# Antibody variants against a ribosome hibernation promoting factor

A glutamate on a β-strand, a charged side chain beside valine, threonine and cysteine, marked the site on the target, a ribosome hibernation promoting factor from Planctomycetota. All structures and outcomes here were computed, and none came from experiment.

Target sequence: MQVIVSARHGQLSAATQERVTEKVEKLRRFFDRITRIEVTVNLENREAPNVEVCVSAEHTSDFVASDTGELSAALDSVIHKLEQQLRKHKEKIQDGHRKPGRKQLEPPSVGDTGDDGEAEQ

Starting antibody Fv: VH: QVQLVQSGAEVKKPGASVKVSCKASGYTFTSSYMNWMRQAPGQGLEWMGWIHAKNGGTTYADKFQGRVTFTLDTSISTAYMELSRLRSDDTAVYYCARGDPVSIVNLIDYWGQGTLVTVSS VL: DVVMTQSPLSLPVTLGQPASISCRSSQSLVTRFGKRLLHWYLQKPGQSPQLLIYLASNRYSGVPDRFSGSGSGTDFTLKISRVEAEDVGVYYCMQNMQFPLTFGQGTKLEIK

Numbering ran sequentially along each chain, without an antibody scheme. Initially, CDR-L1 met that glutamate, target Glu38, while CDR-H3 and CDR-L3 lay along the target's first strand and CDR-H2 reached a helix. Each round was compared with the template, the best design so far.

## Round 1: heavy Y33A

Heavy Tyr33, in CDR-H1, only grazed target Met1 and Glu25. Its substitution by alanine ranked better and gave the new template. Alanine made no steady contact, but the pose shifted, suggesting that removing the ring let the antibody settle differently.

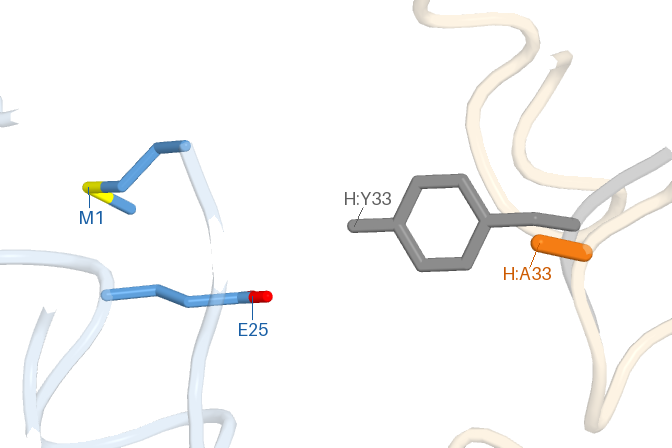
Heavy Y33A near target Met1 and Glu25, with the old side chain gray, the new one orange and target residues blue. Only one of the repeated predictions is pictured each time, with dashes for its possible hydrogen bonds; a bond that most other predictions lack is treated as absent in the text.

## Round 2: heavy K54R and I104F, light K35F and N96I

Heavy Lys54 formed salt bridges with target Glu18 and Glu22, and heavy Ile104 brushed target Ile4. Light Lys35 skimmed target Ser6 and Glu38, while the light Asn96 backbone hydrogen-bonded to target Gln2.

The variant ranked far worse. Heavy Arg54 paired with target Glu22 and Glu25, both phenylalanines lay against the first strand, and light Ile96 kept the backbone bond. However, light Phe33 lost its bond to target Glu38 and its contact with Thr40, so the added bulk may have displaced CDR-L1.

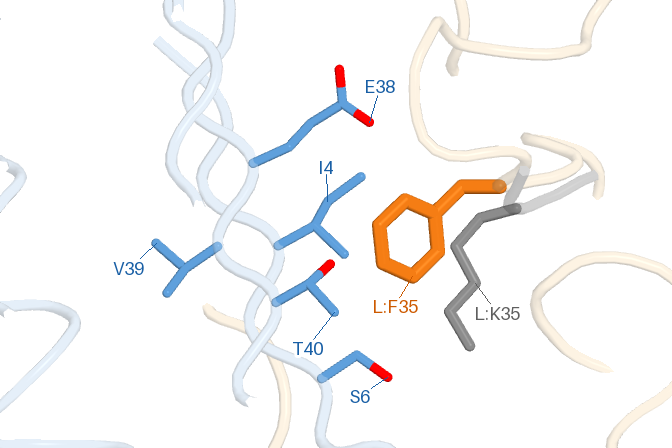
Light K35F with target Ile4, Ser6, Glu38, Val39 and Thr40.

## Round 3: heavy G57D and V105A

Heavy Gly57, in CDR-H2, had no steady partner, and heavy Val105, in CDR-H3, rested on target Ile4. The pair of substitutions ranked better and was carried forward. Heavy Asp57 formed a salt bridge with Arg28 on the target helix, while heavy Ala105 met target Gln2. The complementary charge plausibly helped, although neither change was tested alone.

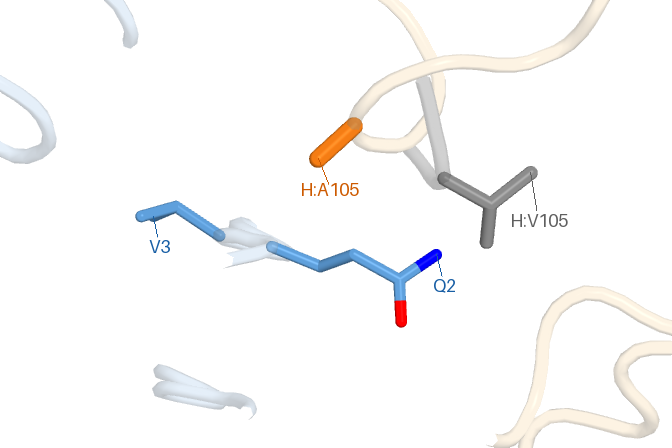
Heavy V105A near target Gln2 and Val3, with the old binder laid onto the new pose.

## Round 4: heavy I104G

Heavy Ile104 had no lasting target contact in this template. Glycine ranked about the same and was not kept. It grazed target Val3 and Val5, while heavy Ala105 left target Gln2. The isoleucine side chain apparently contributed little.

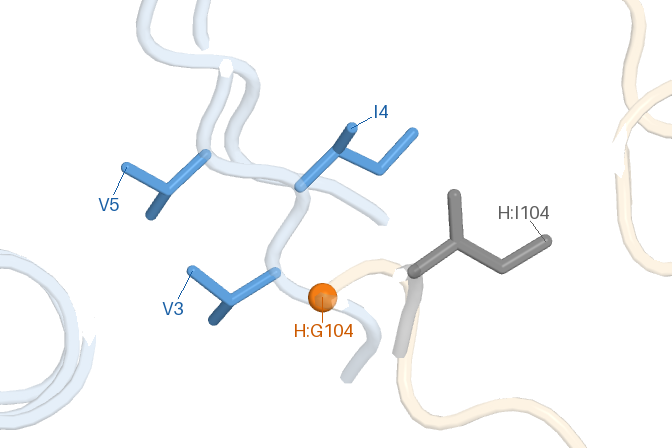
Heavy I104G beside target Val3, Ile4 and Val5.

## Round 5: heavy A105S

Heavy Ala105 sat against target Gln2. With serine, the ranking was essentially unchanged, and the template stood. Serine hydrogen-bonded to the backbone of target Val3 through both its backbone and its hydroxyl. The cost of taking those polar groups out of water may have offset the gain.

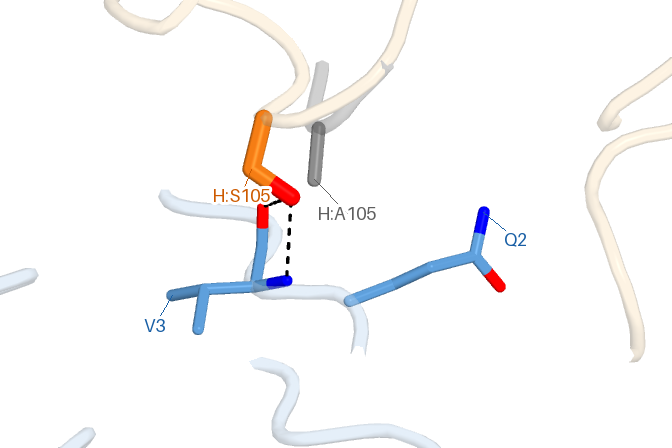
Heavy A105S beside target Gln2 and Val3.

## Round 6: light F33N and N96H

Light Phe33, in CDR-L1, covered target Glu38 to Thr40 and Glu52 to Cys54, with its backbone bonded to Glu38. Light Asn96, in CDR-L3, bonded to target Gln2. This combination ranked far worse and could not be placed reliably on the target. Losing a ring that spanned neighboring strands was a likely cause, though the histidine may have contributed.

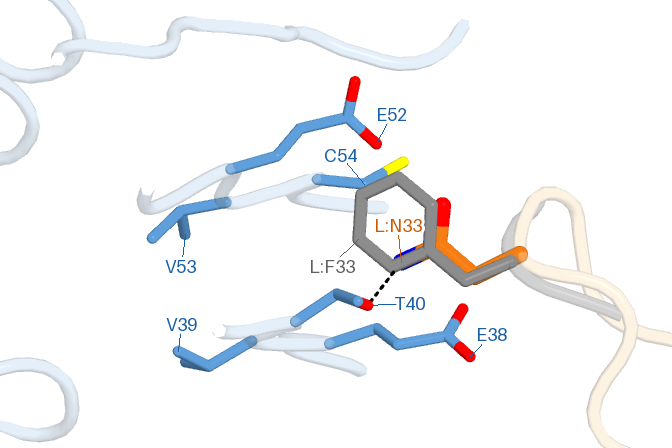
Light F33N with target Glu38 to Thr40 and Glu52 to Cys54.

## Round 7: heavy S103T, light F33I

Heavy Ser103 lightly touched target Val5, and light Phe33 lay across the sheet. The variant ranked far worse, with no dependable pose. Branched isoleucine, although hydrophobic, may have been a poor replacement for a flat ring, but its effect was not separated from the threonine's.

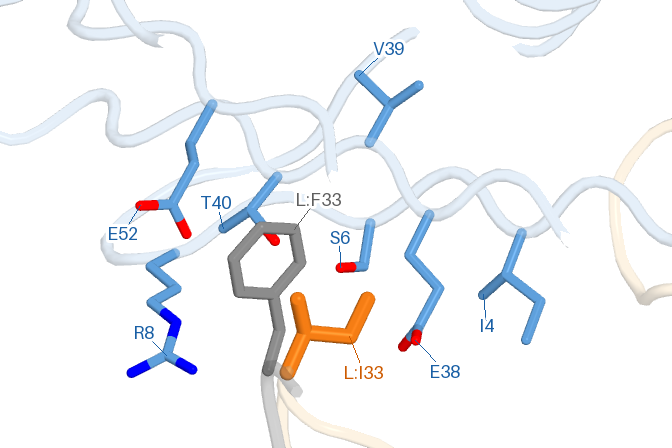
Light F33I with target residues including Glu38, Thr40 and Glu52.

## Round 8: light R32L, K35R, L37F and N96L

Light Arg32 leaned on target Cys54 and bonded through its backbone to Glu38. Light Lys35 skimmed target Ser6 and Glu38, light Leu37 contacted target Ile4, and light Asn96 bonded to target Gln2. Replacing them together ranked far worse. The pose was too uncertain for contacts to explain why.

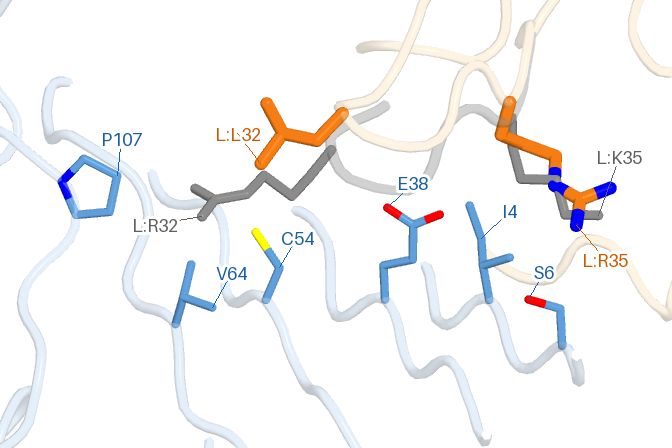
Light R32L and K35R near target Ser6, Glu38, Cys54 and Val64, with the variant laid onto the template's pose.

## Round 9: heavy I104G and A105V, light L101F

Heavy Ile104 lacked a steady partner, heavy Ala105 rested on target Gln2, and light Leu101 scarcely reached that glutamine. The result ranked better and became the template.

Heavy Gly104 made a backbone-to-backbone bond with target Val5, and the backbones of heavy Gly104 and Val102 bonded to target Gln17. Light Phe101 pressed against target Gln2, which heavy Val105 only brushed. Heavy Asn106 gained bonds to target Gln2 and the Val3 backbone. Since glycine alone had been neutral, this closer fit along the strand probably needed at least one of the other substitutions.

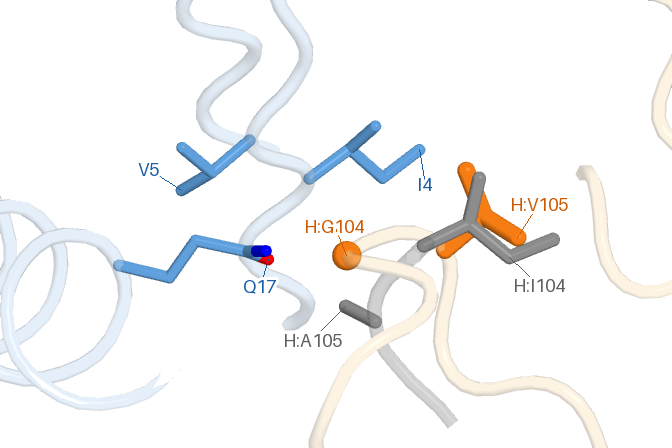
Heavy A105V and I104G near target Ile4, Val5 and Gln17, with the old binder laid onto the new pose.

## Round 10: heavy D57M, light F33Y, Q98L and F101P

Heavy Asp57 paired with target Arg28, light Phe33 covered the sheet, light Gln98 had no steady contact, and light Phe101 met target Gln2. The set ranked far worse and yielded no trustworthy pose. Losing the charge, altering the ring or placing proline in CDR-L3 could each have been responsible.

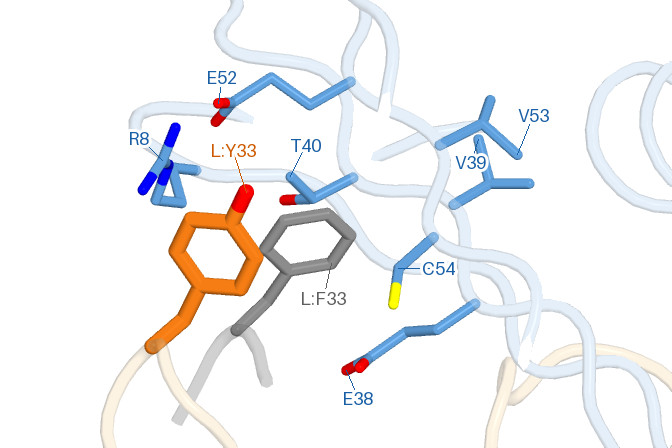
Light F33Y near target Glu38, Thr40, Glu52 and Cys54, with the variant laid onto the template's pose.

## Round 11: heavy W50F, D57N and G104P, light N96Y

Heavy Trp50 grazed target Met1 and Gln2, heavy Asp57 paired with target Arg28, and heavy Gly104 bonded to target Val5 and Gln17. Light Asn96 bonded to target Gln2.

Together the substitutions ranked far worse. Heavy Phe50 brushed target Met1, and light Tyr96 kept the backbone bond. Neutral heavy Asn57 touched target Arg28 without a salt bridge. Heavy Pro104, which has no amide hydrogen, lost glycine's bonds, and those from heavy Asn106 and the light Arg32 backbone also disappeared. These combined polar losses probably explained the drop.

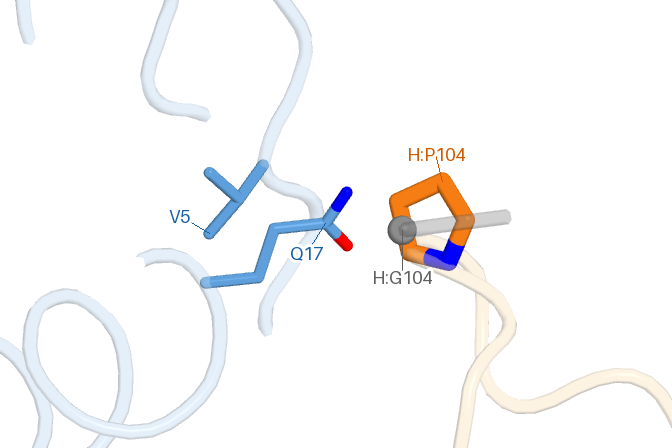
Heavy G104P with target Val5 and Gln17.

## Round 12: heavy A33Y, light K35Y, Y60F and F99L

Heavy Ala33 and light Tyr60 had no steady contacts. Light Lys35 skimmed target Ser6 and Glu38, and light Phe99 lay on target Met1 and Gln2.

This variant ranked far worse. Light Tyr35 contacted target Ile4 and bonded to Ser6, but heavy Tyr33 only grazed target Met1, and light Leu99 and Phe60 had no stable partner. Bonds from heavy Gly104 to target Gln17, heavy Asn106 to target Gln2 and light Arg32 to target Glu38 were lost. As in round 2, a ring at light position 35 may have gained contact at its neighbors' expense.

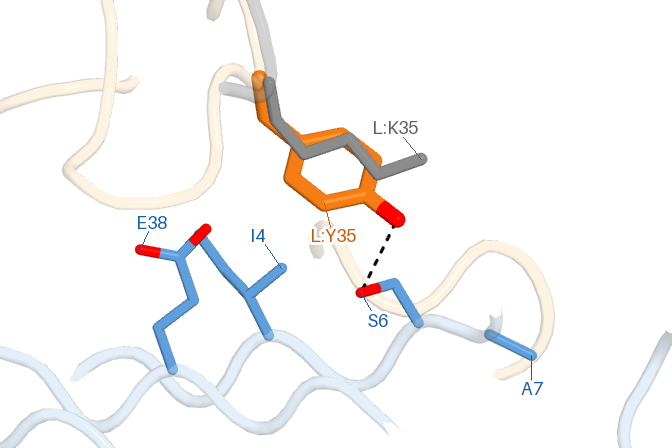
Light K35Y with target Ile4, Ser6, Ala7 and Glu38.

## Round 13: heavy G99S, D100G, G104H and L107V

Of these CDR-H3 residues, only heavy Gly104 steadily engaged the target, at Val5 and Gln17. The variant ranked better and replaced the template.

None of the new residues made steady target contact. Instead, heavy Val102 nestled against target Val3 and Val5 and took over the backbone pairing with Val5, giving up target Gln17. Light Arg32 lost a salt bridge to target Asp62, and light Phe99 left target Met1. The benefit was probably indirect, through a reshaped loop.

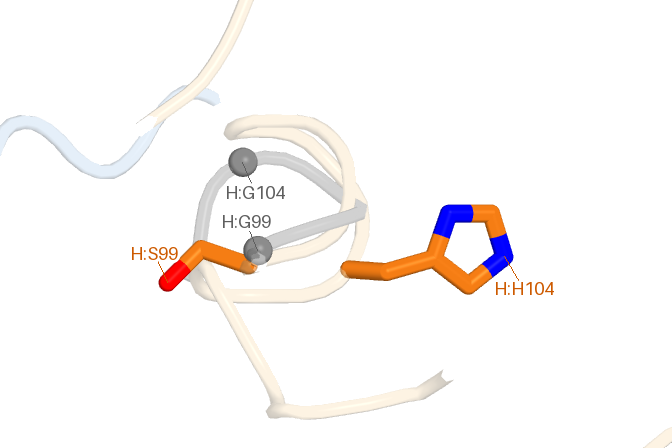
Heavy G104H and G99S, with the old binder laid onto the new pose and no target residue near enough to draw.

## Round 14: light F33Y

Light Phe33 lay over target Glu38, Thr40 and Glu52 to Cys54. Tyrosine alone ranked far worse. It gained a hydrogen bond to target Glu52 but lost the backbone bond to Glu38 and the contact with Val53, while heavy Val102 came away from target Val3 and Val5. Accommodating the hydroxyl apparently disturbed both chains' fit.

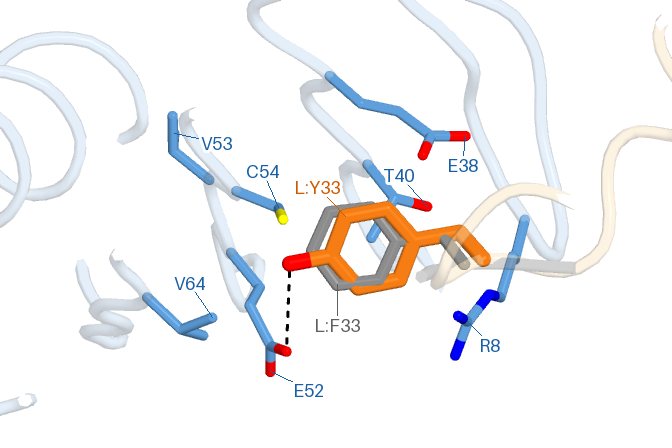
Light F33Y with target Glu38, Thr40, Glu52, Val53 and Cys54.

## The final design and what the predictions favored

The round 13 design was best overall and ranked far better than the start, with a confidently predicted interface. It carried heavy Y33A, G57D, G99S, D100G, I104H and L107V, plus light L101F.

Final sequence: VH: QVQLVQSGAEVKKPGASVKVSCKASGYTFTSSAMNWMRQAPGQGLEWMGWIHAKNGDTTYADKFQGRVTFTLDTSISTAYMELSRLRSDDTAVYYCARSGPVSHVNVIDYWGQGTLVTVSS VL: DVVMTQSPLSLPVTLGQPASISCRSSQSLVTRFGKRLLHWYLQKPGQSPQLLIYLASNRYSGVPDRFSGSGSGTDFTLKISRVEAEDVGVYYCMQNMQFPFTFGQGTKLEIK

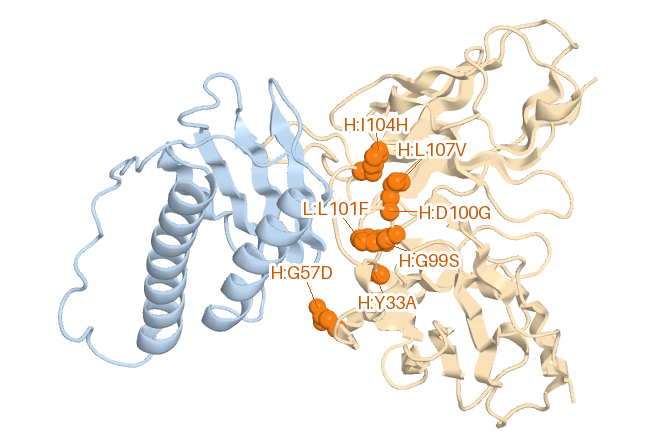
The final complex, with the target pale blue, the binder pale orange and side chains differing from the start as orange spheres.

The predictions favored phenylalanine at light position 33, with its ring across the sheet and its backbone bonded to target Glu38. Along the first strand, they favored hydrophobic contact and backbone pairing: heavy Val102 on target Val3 and Val5, heavy Val105 and light Leu37 on target Ile4, and polar heavy Asn106 at target Gln2 and Val3. Alanine outranked tyrosine at heavy position 33. An aspartate at heavy 57, facing target Arg28, and a phenylalanine at light 101 each belonged to a favored combination.

The clearest thing to avoid was replacing light Phe33, even with tyrosine. Rings at light 35, proline at heavy 104 and replacements of light Asn96 or heavy Asp57 also ranked worse, though only alongside other changes. Overall, the predictions favored preserving the bonds to target Glu38 and the first strand over adding contacts that disturbed them.